# Nanobody substitutions against stage III sporulation protein D

Target, stage III sporulation protein D from Eubacteriales: MERNIERILREARYVLENKCTVREGAKKFGVSKSTFHADITYKLKDVDKETYEKVQRLMDYHFSIRHLRGGEATKRKYKQSKTPV

Starting nanobody (both chains numbered sequentially): QVQLVESGGGLVQAGGSLRLSCTASGRTISDFVVAWFRQAPGKERDRVSAIRVPRGTTWYHDSVKGRFTISRDNAKNTVYLQMNSLKPEDTAVYYCAAAKLWDAIDEDDYDYWGQGTQVTVSS

Predicted starting complex, target first:
């Protein structure tokens, strides 16, 4: 129980400091993408509501400014799929 | 398991409007990201618009900003795409897709897909 709370808070701090994707955070902390998502959304809200709100505002901002690469088979992913065109 | 069904496609003259609906069944999409993708013949499927359903935060591809509006109705488990000022280049099959991850962007991030609805814009 306490270990889960500590992990959730470390994950949240990492997101705020590094602006990472779900995929990057899950890899960093050795958890599934579903677990990382739940940790920093649903679970974080119960652990530290203020930090939760900061994370949500960050997610909203990044969500709203994302650009997709168009055209050919090139796809844009976060760090792991850097294929500039 | 989520099933997505698109509706509202059809033939419309340039400058016209259509509203697409994406209705989910099996489970609520109230905590998902829902996106509209489109694919013209011989082209890749591109994300047109997306919404973080829980918070209502939206995203639009630059080619549709100011013309398209994505919205949600959680009571009906439905996401809409209002398409105004339609152009021939908007002609495509439009797909509704849903993902749990807040940062879903490309096709691989979306877990659930509808069958698609054709939109044809004549000049």

Nothing here was measured, as every structure and every effect on binding is a computed prediction.

## Asp31Ser, Ile51Leu, Arg52Glu and Trp59Tyr

At a first pass, these substitutions seemed to hurt predicted binding badly, so the starting design remained the current lead. The variant had no reliable placement on the target.

In the starting CDR2, Arg52 formed a salt bridge with target Asp60 and a hydrogen bond to target Gln56, while Trp59 covered target Phe63, Ser64, Arg66 and His67. Asp31 and Ile51 were marginal. A glutamate facing Asp60 is a plausible culprit, though it was not isolated.

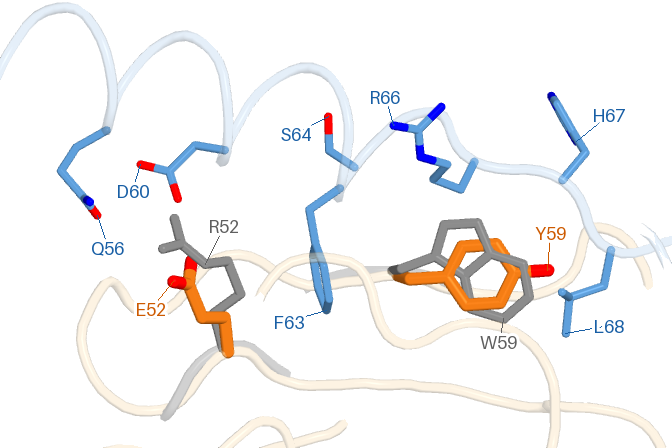
Trp59Tyr and Arg52Glu laid onto the earlier pose near target Asp60, Phe63 and Arg66, with old side chains gray, new ones orange and target residues blue. In every panel, a dashed line is a polar contact in that particular model; the discussion ignores those that don't recur across predictions.

## Val34Ile, Thr57Ala, Lys100Arg and Ile105Arg

Tighter binding was computed for this set, and it became the current lead.

In CDR2, Ala57 still rested against target Asp60 but gave up the threonine's hydrogen bond to it and the contact with target Phe63. Binder Thr58 gained a backbone hydrogen bond to target Ser64. In CDR3, Arg100 kept the backbone hydrogen bond to target His37, and Arg105 lacked the isoleucine's steady contact with target Arg66. Position 34 stayed off the interface. These contacts do not readily explain the gain.

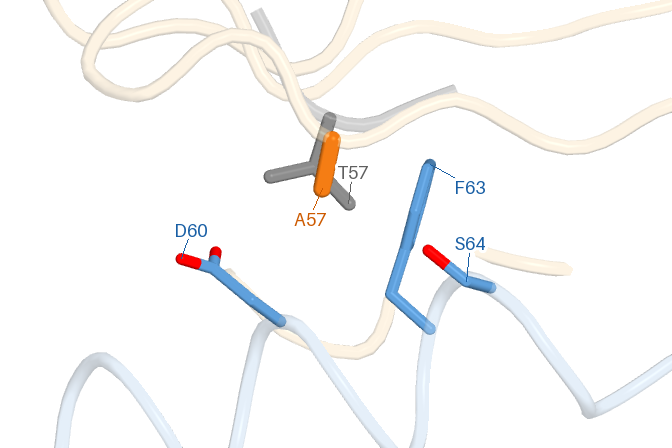
Thr57Ala beside target Asp60, Phe63 and Ser64.

## Leu101Tyr

In summary, Leu101Tyr was a predicted improvement, and it was carried forward.

The CDR3 leucine had touched target Val22 and His37. Tyrosine kept both and extended to target Lys33 and Ser34. As the nanobody resettled, its Trp102 reached target Thr41 and its Thr58 lost the bond to target Ser64. The broad ring probably covered this helical surface more fully than leucine could.

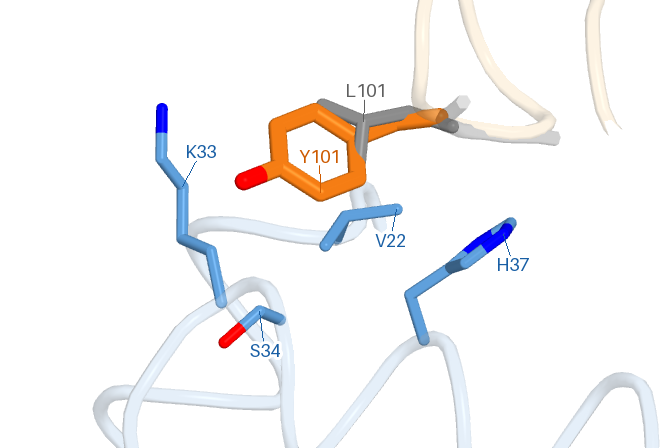
Leu101Tyr among target Val22, Lys33, Ser34 and His37.

## Tyr101Glu

For the Tyr101Glu variant, the interface was predicted to bind far worse, so tyrosine stayed.

Glutamate left target Lys33, Ser34 and His37 and hydrogen-bonded to the backbone of target Val22 and Arg23. The nanobody moved, breaking the bonds from its Trp59 and Asp103 to the backbone of target Arg66 and Val22, respectively. New polar contacts apparently could not make up for the lost ring.

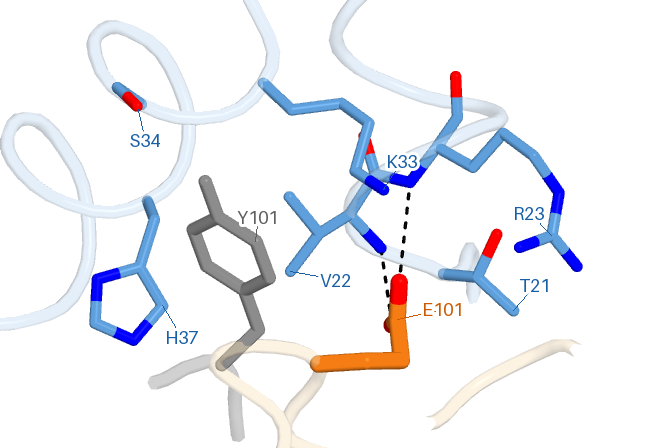
Tyr101Glu with target Thr21, Val22, Arg23, Lys33, Ser34 and His37.

## Val33Phe and Tyr101Gln

The predicted effect of Val33Phe with Tyr101Gln, judged against the current lead, was a large reduction in binding. Neither was kept.

No dependable complex emerged. Val33 in CDR1 had sat against target Phe63, where a phenylalanine might be too bulky, and glutamine removed the ring at position 101. Either could have been responsible.

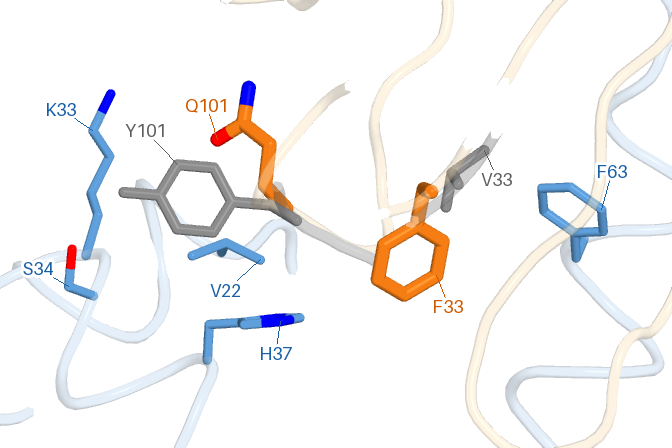
Tyr101Gln and Val33Phe with target Val22, Lys33, His37 and Phe63.

## Ala50Phe and Asp108Gln

At first look, Ala50Phe with Asp108Gln seemed to hurt modelled binding severely, and the pair was dropped.

Ala50 in CDR2 had touched target Phe63, whereas phenylalanine lay against target Ser64 and Leu68. In the altered pose, binder Val33 and Arg52 both lost Phe63, although Trp102 picked it up. Position 108 made no lasting contact either way, so crowding at position 50 is the likelier explanation.

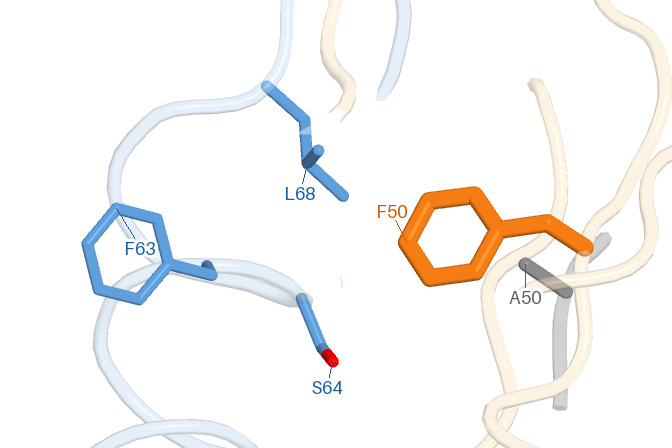
Ala50Phe near target Phe63, Ser64 and Leu68.

## Ala104Ile

Much weaker binding was computed for Ala104Ile, so alanine was retained.

This CDR3 alanine had only grazed target Phe63, and isoleucine brushed target Arg66 and Leu68 instead. The nanobody repositioned, bringing its framework residues Phe37 and Arg47 against Leu68. A residue with little contact can still matter, perhaps because its small size lets the loop sit properly.

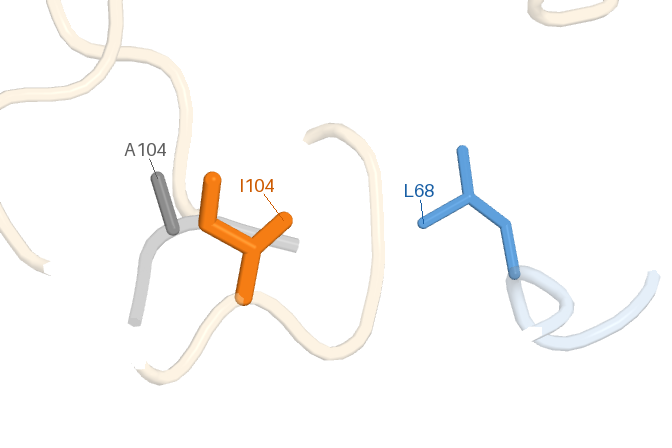
Ala104Ile near target Leu68.

## Arg52Gln and Trp59Asp

Overall, Arg52Gln with Trp59Asp was a major predicted setback, leaving the current lead unchanged.

Gln52 still touched target Phe63 but lost the salt bridge to target Asp60 and the contacts with target Gln56 and Met59. Asp59 met target Phe63 and Ser64 but no longer reached target Arg66, and the pose changed. Losing both a complementary charge and an aromatic surface probably undermined the CDR2 site.

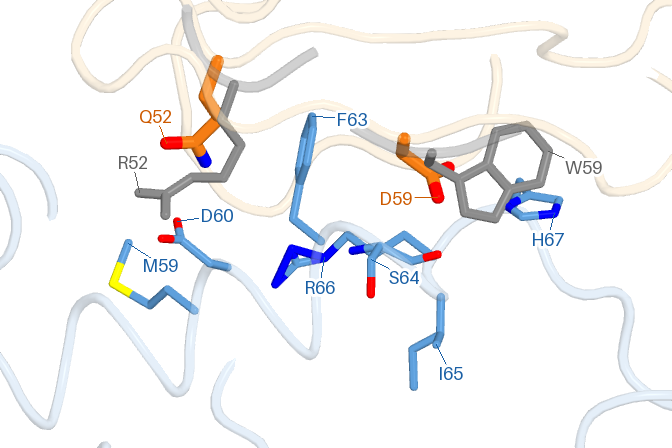
Trp59Asp and Arg52Gln with target Met59, Asp60, Phe63, Ser64 and Arg66.

## Ile51Leu, Thr58Ser, Tyr101Arg and Asp108Tyr

This variant's interface was predicted to bind much worse, and it was set aside.

Arg101 only skimmed target Val22, Arg23 and His37, where tyrosine had been well seated. With the nanobody displaced, its Ser58 made a backbone hydrogen bond to target Ser64 and its Tyr108 found target Tyr78, while Leu51 stayed peripheral. An arginine near target Arg23 and Lys33 may be unfavorable, but it was not tested alone.

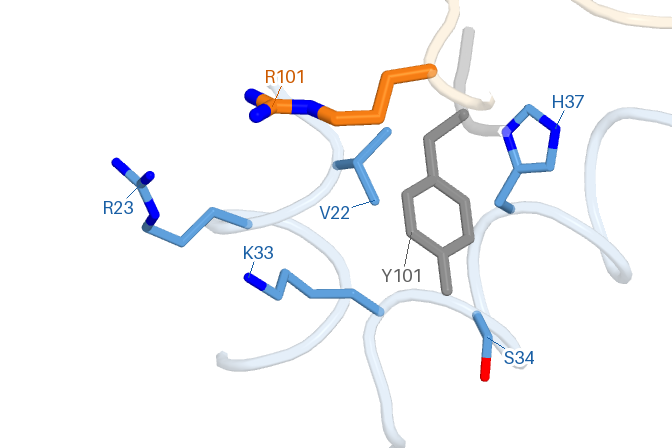
Tyr101Arg with target Val22, Arg23, Lys33, Ser34 and His37.

## Arg52Met, Arg55Asn, Trp102Ser and Asp106Gln

Against the current lead, the computed effect of these substitutions was a steep reduction in binding, and none was kept.

The model gave no trustworthy arrangement. Both arginines had paired with target Asp60, and Arg55 also with target Glu53. Trp102 had nestled among target Val22, Phe36, His37, Ile40, Thr41 and Met59, a largely nonpolar site that serine could hardly fill. Asp106 had no stable contact. The variant probably weakened the CDR2 and CDR3 anchors together.

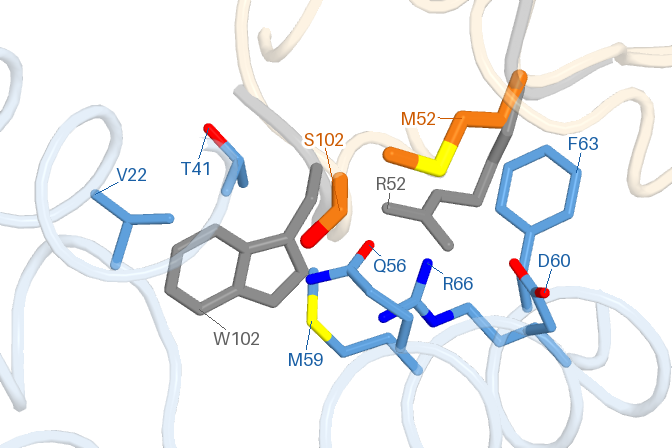
Trp102Ser and Arg52Met laid onto the earlier pose near target Val22, Thr41, Met59, Asp60 and Phe63.

## Arg52Leu, Thr58Val, Tyr101Gln and Ala104Ile

On a quick reading, this set seemed to hurt predicted binding greatly, so it went no further.

Leu52 retained only target Phe63, Gln101 just brushed target His37, and positions 58 and 104 remained marginal. In the shifted complex, binder Arg100 lost its bond to His37 and Trp102 left target Val22. Framework Phe37 and Arg47 met target Leu68, as they had with Ala104Ile alone, suggesting that this substitution contributed again.

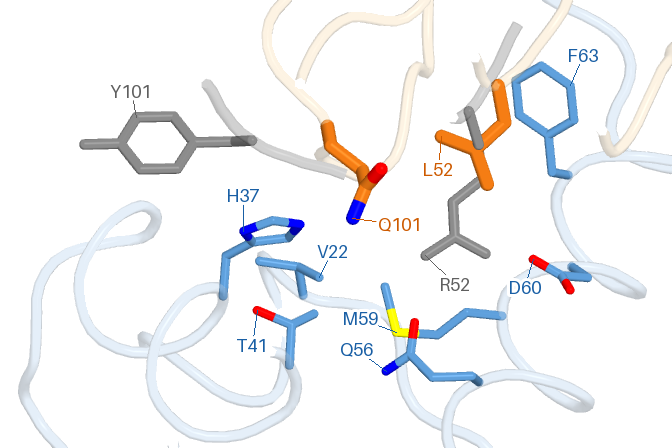
Tyr101Gln and Arg52Leu with target Val22, His37, Gln56, Asp60 and Phe63.

## Trp59Phe

Essentially unaltered binding was computed for Trp59Phe, and the current lead kept its tryptophan.

Phenylalanine stayed against target Phe63 but lost the contact with target Arg66, including the hydrogen bond to its backbone. That bond therefore appeared dispensable, provided an aromatic ring still met Phe63.

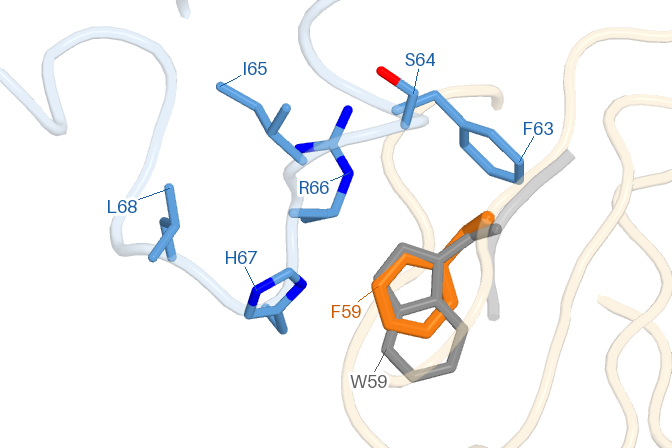
Trp59Phe beside target Phe63, Ser64, Arg66 and His67.

## Ile51Val, Arg55Asn, Trp102Tyr and Asp103Ser

In sum, this combination was a large predicted setback and was discarded.

Asn55 lost the salt bridges to target Glu53 and Asp60, and Tyr102 retained only target Met59 from the tryptophan's site. Ser103 preserved the hydrogen bond to the backbone of target Val22, and Val51 stayed peripheral. The nanobody shifted, and its framework Glu44 paired with target Arg69. The losses at positions 55 and 102 are the likeliest causes, but they cannot be separated.

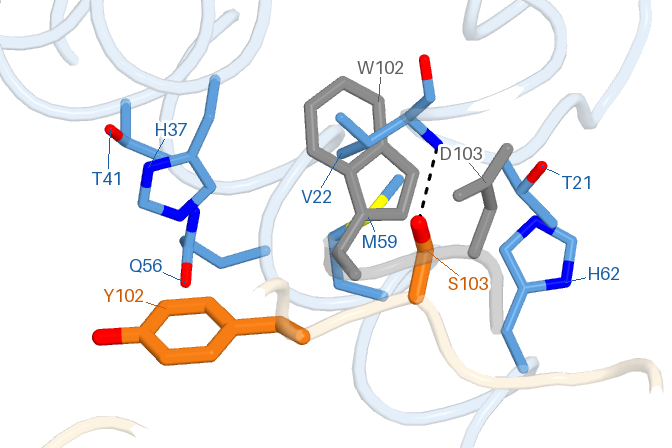
Trp102Tyr and Asp103Ser with target Thr21, Val22, His37, Met59 and His62.

## Arg55Leu, Trp59Phe, Asp103Met and Arg105Met

For this variant, the modelled interface bound far worse, and the current lead stood.

No credible pose was found. Trp59Phe had been neutral alone, which points toward the other substitutions. Leucine could not pair with target Glu53 or Asp60 as Arg55 had. The methionines replaced Asp103, which had bonded to the backbone of target Val22, and Arg105, which in the current lead lay against target Arg66 and His67.

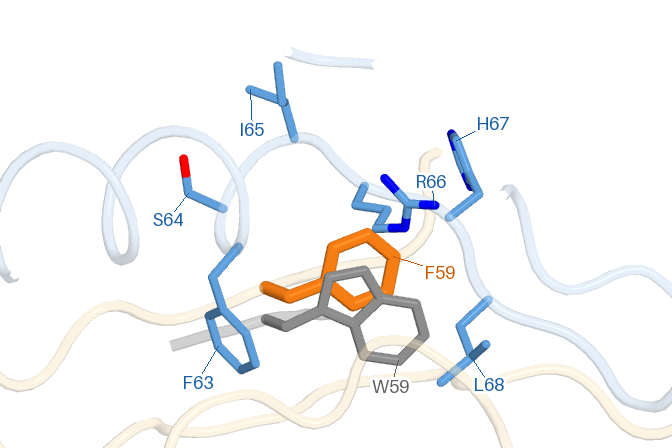
Trp59Phe with target Phe63, Ser64, Ile65, Arg66, His67 and Leu68.

## Ala50Val and Arg52Glu

Relative to the current lead, the expected effect of Ala50Val with Arg52Glu was a sharp reduction in binding, so neither was adopted.

The nanobody could not be placed with any certainty. Valine added bulk beside target Phe63, and glutamate put a negative charge where arginine had paired with target Asp60. Crowding, repulsion or both could account for the result.

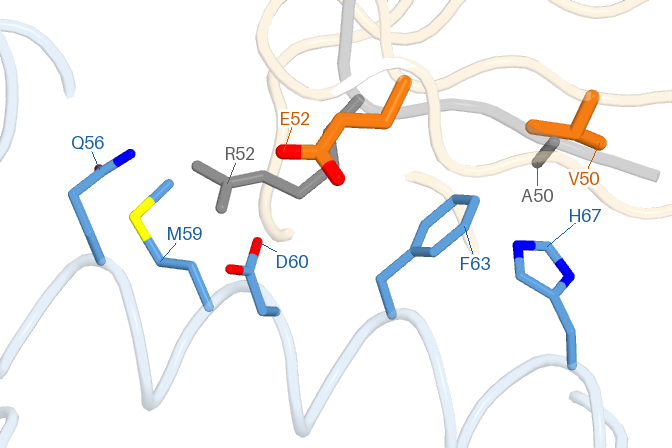
Arg52Glu and Ala50Val with target Gln56, Met59, Asp60 and Phe63.

## Ile51Leu, Arg55His, Tyr101Ile and Arg105Ile

At a glance, these substitutions seemed to hurt computed binding heavily, and they were left behind.

The binding geometry was unresolved. Histidine, shorter and mostly uncharged, would poorly replace Arg55 at target Glu53 and Asp60, and isoleucine lacks the ring of Tyr101. Ile105 had been tolerated in the starting design and position 51 was peripheral, making those less likely causes.

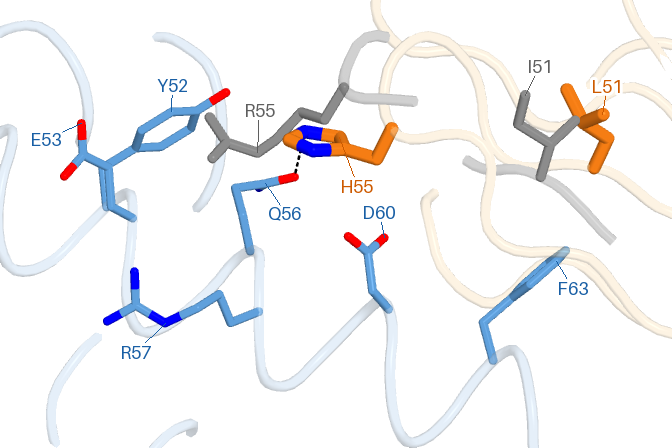
Arg55His and Ile51Leu with target Glu53, Gln56, Asp60 and Phe63.

## Thr28Ser and Pro54Ala

Tighter binding was computed for Thr28Ser with Pro54Ala, and this variant became the current lead.

Neither position, in CDR1 and CDR2 respectively, touched the target consistently before or after, so contacts do not explain the gain. Removing the proline might have relaxed the loop carrying Arg52 and Arg55, but that is conjecture.

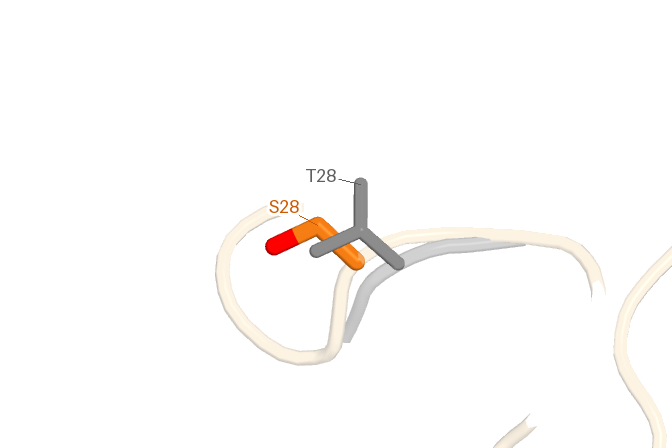
Thr28Ser, with no target residue close enough to be drawn.

## The final design and what the target wants

The best design carried Thr28Ser, Val34Ile, Pro54Ala, Thr57Ala, Lys100Arg, Leu101Tyr and Ile105Arg. It was predicted to bind far better than the start, with a confidently modelled interface.

Final sequence: QVQLVESGGGLVQAGGSLRLSCTASGRSISDFVIAWFRQAPGKERDRVSAIRVARGATWYHDSVKGRFTISRDNAKNTVYLQMNSLKPEDTAVYYCAAARYWDARDEDDYDYWGQGTQVTVSS

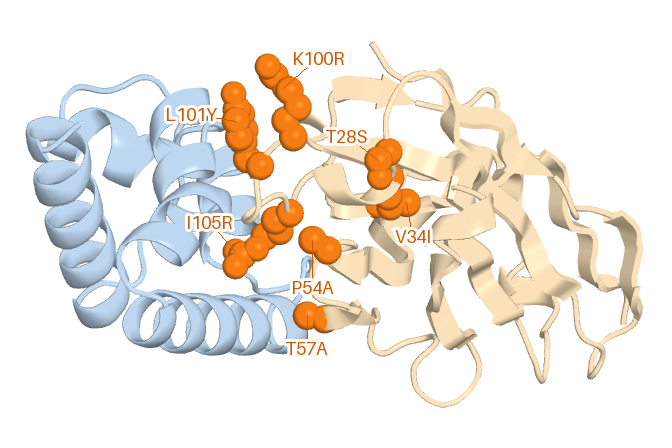
The whole final complex, with the target pale blue, the binder pale orange and side chains that differ from the start as orange spheres.

Around target Glu53, Gln56 and Asp60, the predictions favor long, positive side chains at binder positions 52 and 55. Every variant replacing either arginine fared much worse, though always alongside other substitutions. Around target Phe63, they favor compact residues at binder positions 33, 50 and 104, and an aromatic ring at 59, where tryptophan and phenylalanine performed alike.

At the CDR3 site, they favor Tyr101 across target Val22, Lys33, Ser34 and His37, the only gain traced to a single substitution. Beside it they favor Trp102 against target Val22, His37, Thr41 and Met59, supported by hydrogen bonds from Asp103 to the Val22 backbone and from the Arg100 backbone to His37.

The predictions argue against negative charge facing target Asp60, extra bulk beside target Phe63, and trading the rings at binder positions 101 and 102 for smaller or charged side chains. New contacts gained as the nanobody slid away from these sites did not compensate.